User: The site on this target, a putative pre-16S rRNA nuclease from Gammaproteobacteria, mixes greasy side chains with polar groups and lysines. How does a binder cover the first without stranding the others away from water?

Target: MPNQNLIALGFDFGMKRIGVAVGQTVTHSANAIAILKAQDGVPDWEKIKMLIETWHANVLVVGIPYNMDGSEQTLTFAARKFARKLQMRFGLPVSMVDERLTTIEAKRQWYEQGLTKRPQHLDNYAAKLILEQWLQEQKNE

Starting binder: GDDDEDEEEAEEEEEEEDEDDEDRIQIRVMLKVMRELAELAKNSSDPEEKEALREEYDRLARALRKLLRRAQ

A model of the two together, with the target as the first chain:
Amino acid sequence: MPNQNLIALGFDFGMKRIGVAVGQTVTHSANAIAILKAQDGVPDWEKIKMLIETWHANVLVVGIPYNMDGSEQTLTFAARKFARKLQMRFGLPVSMVDERLTTIEAKRQWYEQGLTKRPQHLDNYAAKLILEQWLQEQKNE
Amino acid sequence: GDDDEDEEEAEEEEEEEDEDDEDRIQIRVMLKVMRELAELAKNSSDPEEKEALREEYDRLARALRKLLRRAQ
Repeated sequence: MPNQNLIALGFDFGMKRIGVAVGQTVTHSANAIAILKAQDGVPDWEKIKMLIETWHANVLVVGIPYNMDGSEQTLTFAARKFARKLQMRFGLPVSMVDERLTTIEAKRQWYEQGLTKRPQHLDNYAAKLILEQWLQEQKNE
Repeated sequence: GDDDEDEEEAEEEEEEEDEDDEDRIQIRVMLKVMRELAELAKNSSDPEEKEALREEYDRLARALRKLLRRAQ
């Protein structure tokens, strides 16, 4: 399928913190690599530039946080705005991933791991799950 | 010690530790991904796939060397 390796940075957008993961189509794996500070959803764009350059990323992926019933919330609009800013600033393709699927799976895995213990690095885990969902979608296309 | 914790002591050290932590996390992940690539290449029976996996391994090795020089 892919004659070209896609190297992706995935983003778990938040107004105060943005989780970042890296993944590749050749490994079908994703790993959390950073948590960026943000002010009202605005990160240090130079740090994102450095991550793109360090990993040679050629696609960016942003999780979109819908309400569970599929309706939009304020954070949904902010995440889409963040995705548009990524495209404008870096000129790379940006894919959007519906976080409802990643959120459900994260909760299921959290219950299976400890039942009563919450994962300590949920933000990092969310970015990893967003990229894993995106990677699965590449297989189906 | 974790209890002594130098890592939480001062805001100035926080800034330096943020840069070191970012580099250390990325180095750890690069090594992990390089191991994954090597394992996939070892287990693949497709010569073109092996070549692609080895090319990516070499690319990450170069990126890792640059990151290690910067972290020093």

Expert: The starting design uses two helices. The first runs along the target's strands, resting Ile25 and Val29 against the target's Ile33, with polar contacts to either side. The second reaches the target's Gln24, Val26 and His56, and both meet the target's helical Trp55. All structures and binding effects here are model predictions, not experimental findings.

User: What does Leu40Val + Arg70Phe do to the binder?

Expert: It is inferior by the score, so the starting design remains the current lead. In the first helix, Leu40 rests on the target's loop residue Thr27, whereas the shorter valine meets its Val26. The binder's Leu37 loses Thr27 too, and Phe70, in the second helix, finds no lasting partner. Poorer coverage of the loop may matter, but the mutations are not separated.

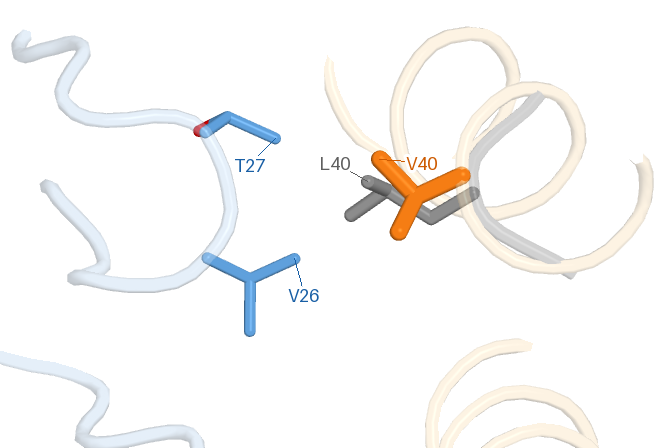
Leu40Val near the target's Val26 and Thr27, with the old binder overlaid on the new pose, the old side chain gray, the new one orange and target residues blue. The close-ups each come from a single predicted structure, whose polar contacts are dashed; the discussion ignores those that don't recur across predictions.

User: And Glu56Gly + Arg59Ala, in the second helix?

Expert: That design is far inferior by the score. Glu56 hydrogen-bonds to the target's Asn5 and Gln24, which glycine cannot do, while Ala59 still touches the target's His56. The binder shifts, losing the bond from its Glu36 to the target's Ser29. Glycine's flexibility may also loosen the helix.

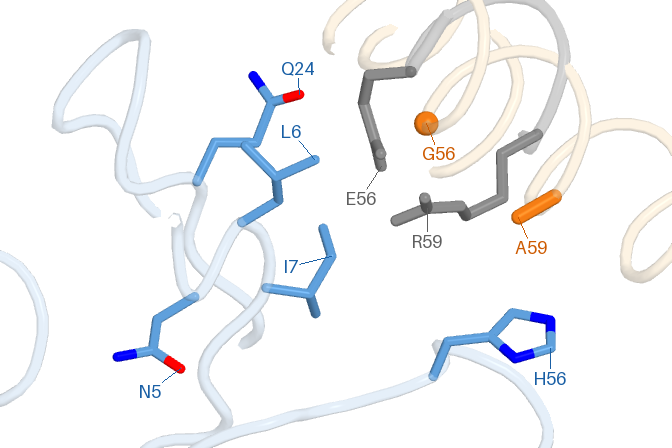
Glu56Gly + Arg59Ala with the target's Asn5, Gln24 and His56.

User: How about Glu56Gln + Leu60Val?

Expert: The score rates it inferior to the current lead. Gln56 lies against the target's Ile7 and Val26 without making glutamate's hydrogen bonds, and Val60 only grazes the target's Trp55, which leucine reaches well. Either loss could be responsible.

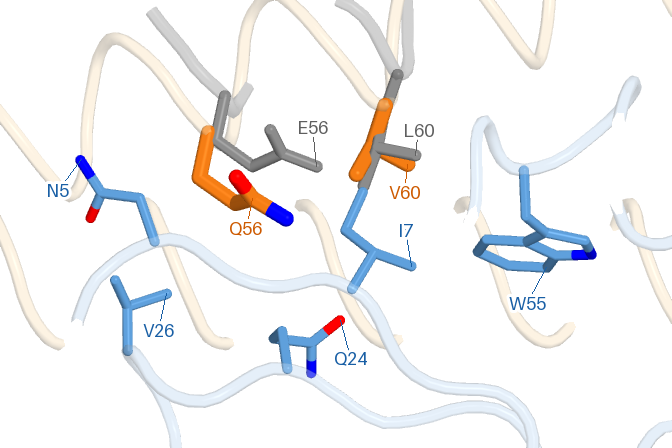
Glu56Gln + Leu60Val with the target's Asn5, Ile7, Gln24, Val26 and Trp55.

User: What happens with Val29His alone?

Expert: It is inferior by a wide margin, and the model cannot place the binder reliably. Val29 nestles among the target's Asn31, Ile33 and Trp55. A larger, polar ring probably fits poorly in that mostly nonpolar space.

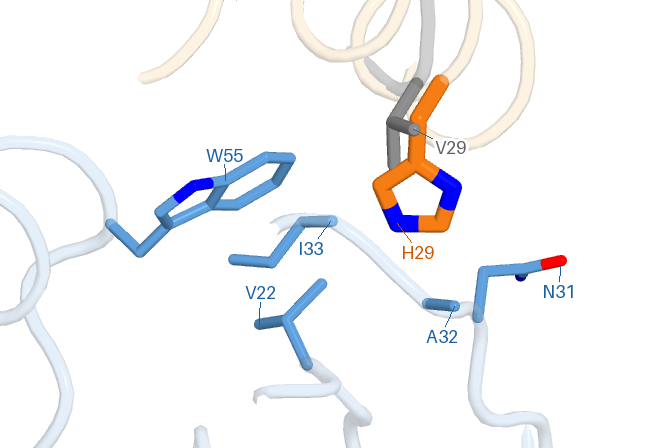
Val29His with the target's Asn31, Ile33 and Trp55.

User: Where does Gln26Leu + Met30Val stand?

Expert: By the score it is far inferior, again with no dependable pose. Both original residues, a helical turn apart, engage the target's Trp55: Gln26 by a hydrogen bond and Met30 by packing. Leucine cannot make that bond and valine has less reach, so two holds on the ring may fail together.

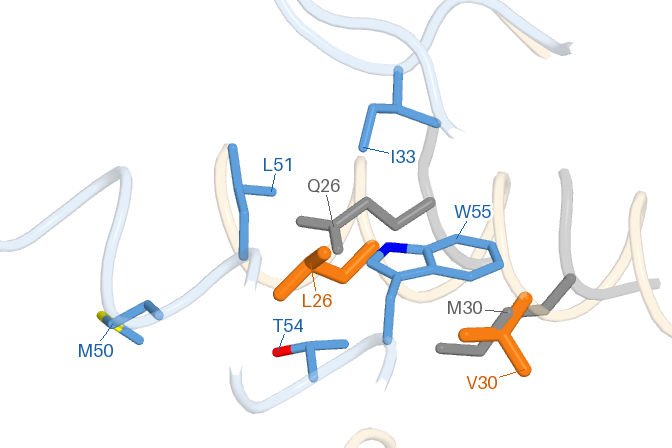
Gln26Leu + Met30Val overlaid on the earlier pose, near the target's Ile33, Thr54 and Trp55.

User: What about Gly1Asn + Glu22Asn?

Expert: This design is superior by the score and becomes the current lead, carrying both mutations forward. Position 1 has no lasting target contact before or after. Glu22 merely brushes the target's Lys47, but Asn22 sits against the target's Ala34 and hydrogen-bonds to the backbone of its Ile35. The binder's Glu19 also gains a salt bridge to Lys47. Position 22 is the likelier contributor, though it is not isolated.

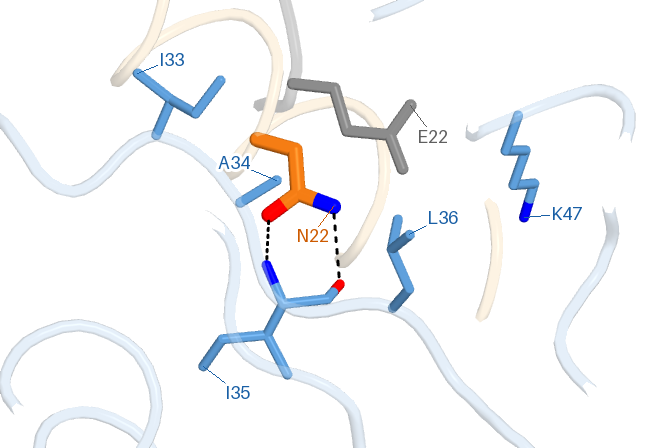
Glu22Asn with the target's Ala34, Ile35 and Lys47.

User: Does Met30Leu change anything?

Expert: The score is essentially level, so the current lead stays. Leucine lies on the target's Trp55 as methionine does, although the binder's Gln26 loses its packing there. Either hydrophobic side chain seems to serve.

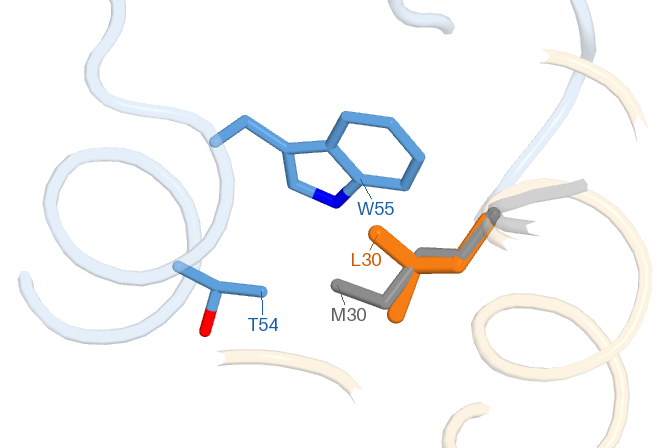
Met30Leu with the target's Thr54 and Trp55.

User: And Arg70Leu?

Expert: It ties with the current lead and is not kept. Arg70 only skims the target's Met50, and leucine has no consistent partner. The salt bridge from the binder's Asp18 to the target's Lys37 also disappears, suggesting that neither contact is essential.

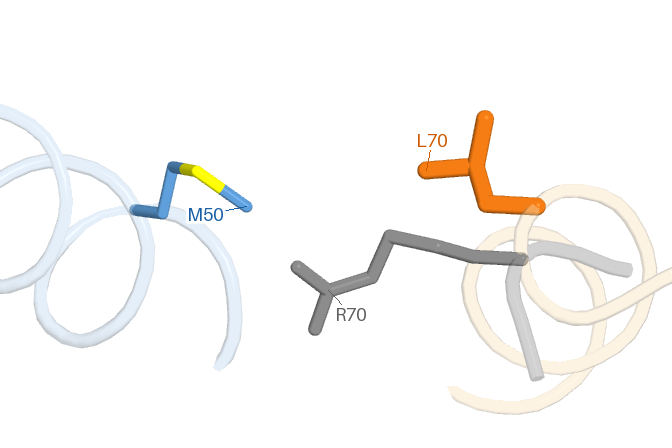
Arg70Leu with the target's Met50.

User: How does Asn22Tyr + Glu36Tyr fare?

Expert: It comes out far inferior by the score, with the binder's placement uncertain. The mutations replace residues that hydrogen-bond to the target's Ile35 backbone and Ser29. Bulky rings may be hard to accommodate at either strand contact, and this pair cannot tell us which.

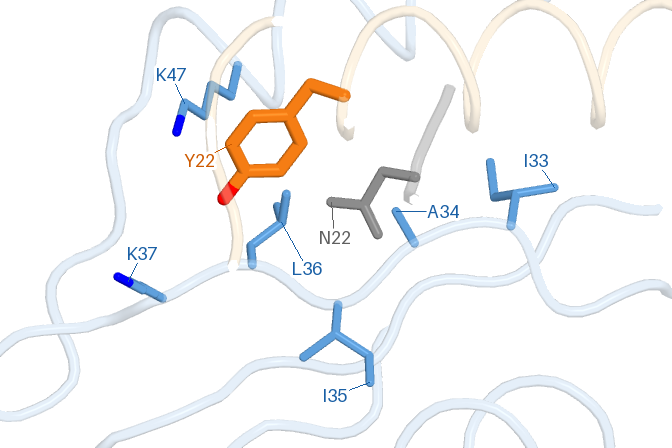
Asn22Tyr overlaid on the earlier pose, near the target's Ala34, Ile35 and Lys47.

User: What of Ile25Asp + Gln26His?

Expert: The pair is inferior by the score. His26 keeps a hydrogen bond to the target's Trp55 and packs against both that ring and the target's Ile33. Asp25, however, hardly reaches Ile33, which isoleucine covers. A charge beside this greasy strand residue is the more plausible cost, though both changes arrive together.

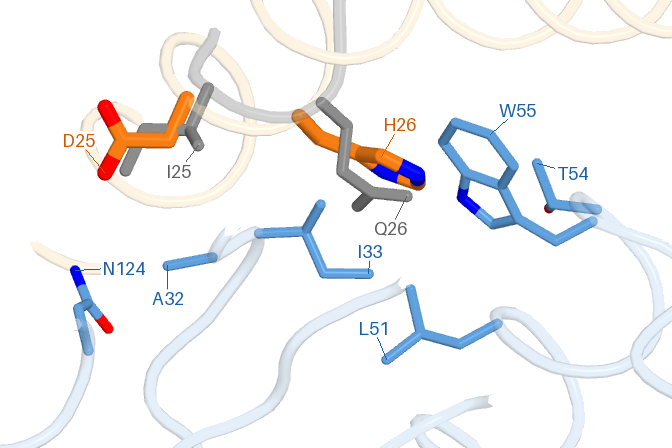
Ile25Asp + Gln26His with the target's Ile33, Leu51 and Trp55.

User: And Gln26Leu + Arg70Ile?

Expert: Against the current lead, it is inferior. Leu26 nestles against the target's Ile33, Leu51 and Trp55 but gives up the hydrogen bond to Trp55, while Ile70 makes no persistent contact. Since leucine is tolerated at position 70, the inference is that extra packing at 26 does not repay the missing bond.

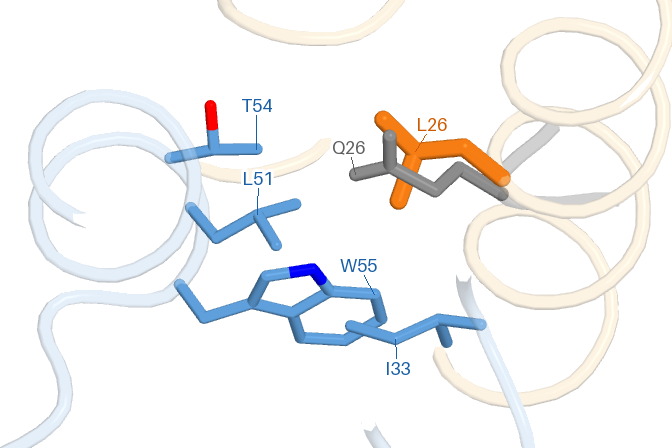
Gln26Leu with the target's Ile33, Leu51 and Trp55.

User: What does Asn22Ser do?

Expert: It scores about the same and is not adopted. Serine makes only glancing contact with the target's Ile33 and Ala34, and the bond to the target's Ile35 backbone is gone. That bond therefore appears dispensable.

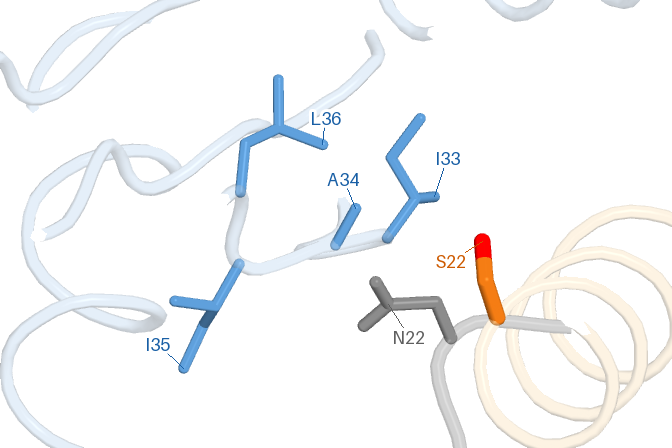
Asn22Ser with the target's Ile33, Ala34 and Ile35.

User: And Asn22Met?

Expert: The score again shows no real change, and Asn22 stays. Methionine trades the backbone bond for packing on the target's Ala34 and Leu51. Asparagine, serine and methionine are all neutral, so shedding glutamate's charge may matter more here than any particular contact.

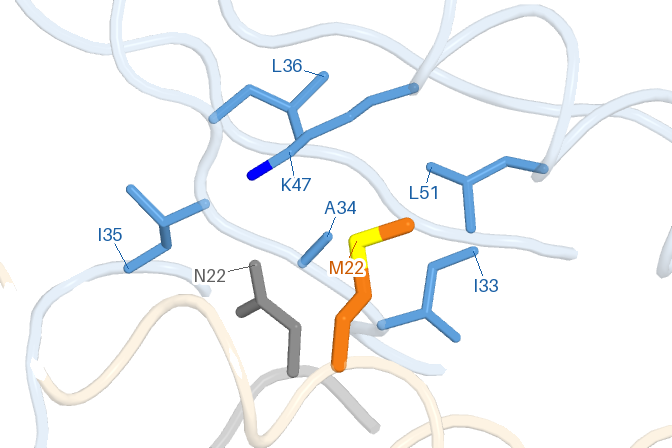
Asn22Met with the target's Ala34, Ile35 and Leu51.

User: How does Glu36Ala compare?

Expert: It is far inferior by the score. Alanine cannot replace glutamate's hydrogen bond to the target's Ser29, makes no stable contact, and leaves the binder in a shifted pose. This single mutation suggests that Glu36 holds the first helix in register, which could also explain the result with tyrosine there.

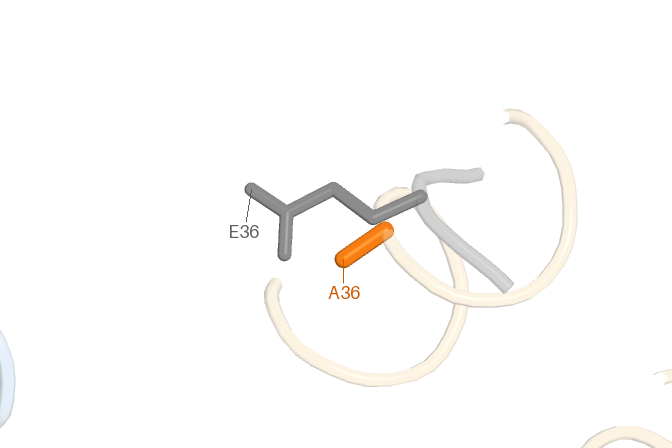
Glu36Ala, with the old binder overlaid on the new pose and no target residue near enough to draw.

User: What about Ala63Leu, in the second helix?

Expert: By the score, it is greatly inferior. Ala63 just grazes the target's Thr54, whereas leucine presses on its Trp55 and His56, and the binder's Arg59 gains a hydrogen bond to the Trp55 backbone. These added contacts do not explain the drop, though leucine may be too bulky here.

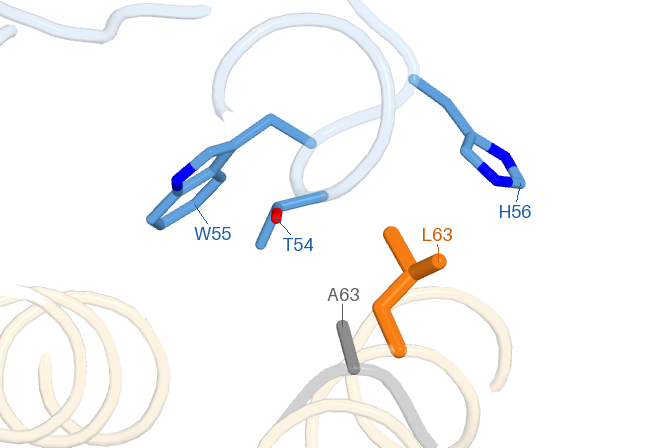
Ala63Leu with the target's Thr54, Trp55 and His56.

User: And Leu40Glu + Arg70Asn?

Expert: The result is far inferior, with no trustworthy pose. Glutamate puts a charge where Leu40 covers the target's Thr27, and asparagine replaces an arginine that scarcely meets the target. Position 40 is the stronger suspect, although neither mutation is tested alone.

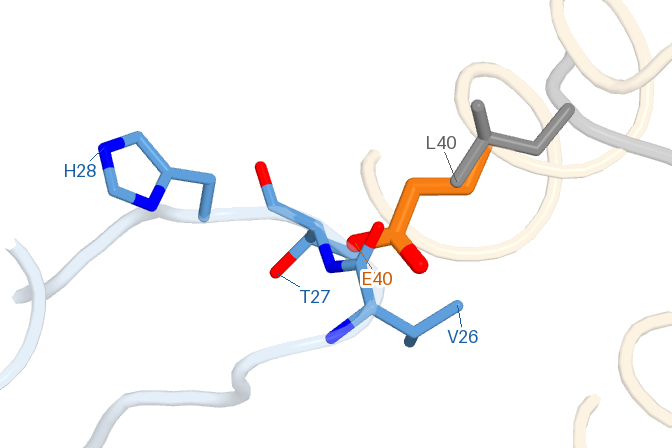
Leu40Glu overlaid on the earlier pose, near the target's Val26, Thr27 and His28.

User: What comes of Val33Ile + Tyr57Phe?

Expert: It is on a par with the current lead, which stays. Val33 lightly touches the target's Gln24 and Asn31, while the longer isoleucine reaches its Trp55. Neither ring at position 57 holds a target contact. The extra packing brings no evident net gain.

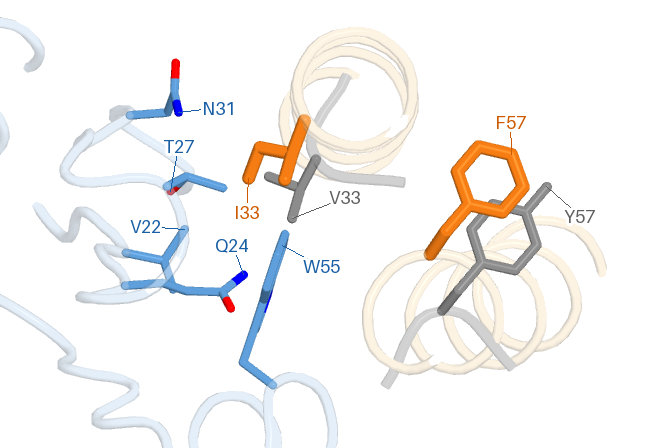
Val33Ile + Tyr57Phe with the target's Gln24, Asn31 and Trp55.

User: And Ala63Pro?

Expert: It is superior by the score and becomes the current lead. Proline packs against the target's Thr54, which alanine only brushes. The binder's Arg59 gains a backbone hydrogen bond with the target's His56, and its Leu53 regains the target's Val26. Proline often disturbs helices, but here its compact ring, or a slight bend, may seat the helix better without leucine's bulk.

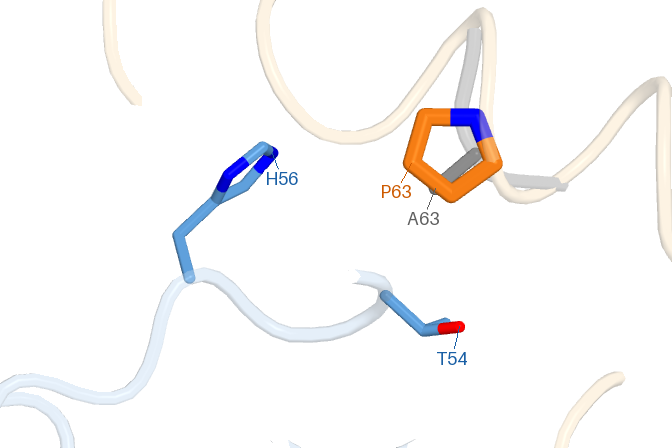
Ala63Pro with the target's Thr54 and His56.

User: Which design is best overall?

Expert: The one carrying Gly1Asn + Glu22Asn + Ala63Pro. It is far superior to the start by the score, and its interface is predicted with confidence.

Final binder: NDDDEDEEEAEEEEEEEDEDDNDRIQIRVMLKVMRELAELAKNSSDPEEKEALREEYDRLARPLRKLLRRAQ

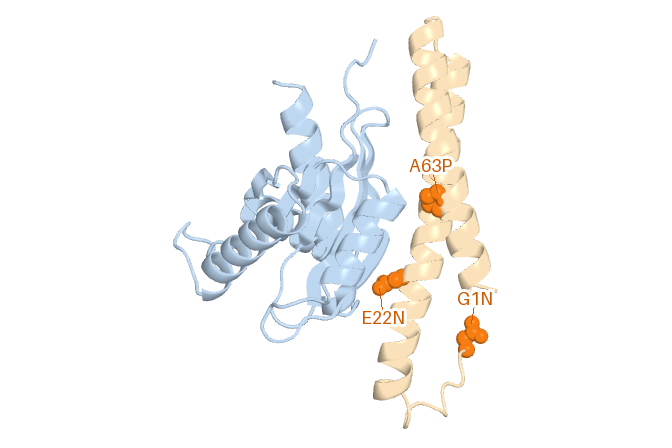
The final complex, with the target pale blue, the binder pale orange and side chains that differ from the start as orange spheres.

User: So what does this target want from a binder?

Expert: The predictions favor a hydrophobic center on the target's Ile33 and Trp55, built from the binder's Ile25, a compact Val29, and methionine or leucine at 30. They favor hydrogen-bonding side chains around it, especially Glu36 for the target's Ser29 and probably Gln26 for its Trp55, with Lys32 meeting the target's Asn31.

Further out, the binder's Leu37 and Leu40 cover the target's Thr27, Leu53 covers its Val26, and Glu19 pairs with its Lys47. Binder position 22 accepts asparagine, serine or methionine, while position 63 does best with proline against the target's Thr54.

The predictions disfavor histidine at binder position 29, alanine at 36 and leucine at 63. Less certainly, since the evidence comes from paired mutations, they argue against charges at 25 or 40, shorter side chains at 30, 40 or 60, and replacing Glu56. Added hydrophobic contact alone is a poor guide to predicted binding, particularly when it costs a hydrogen bond to the target's Trp55.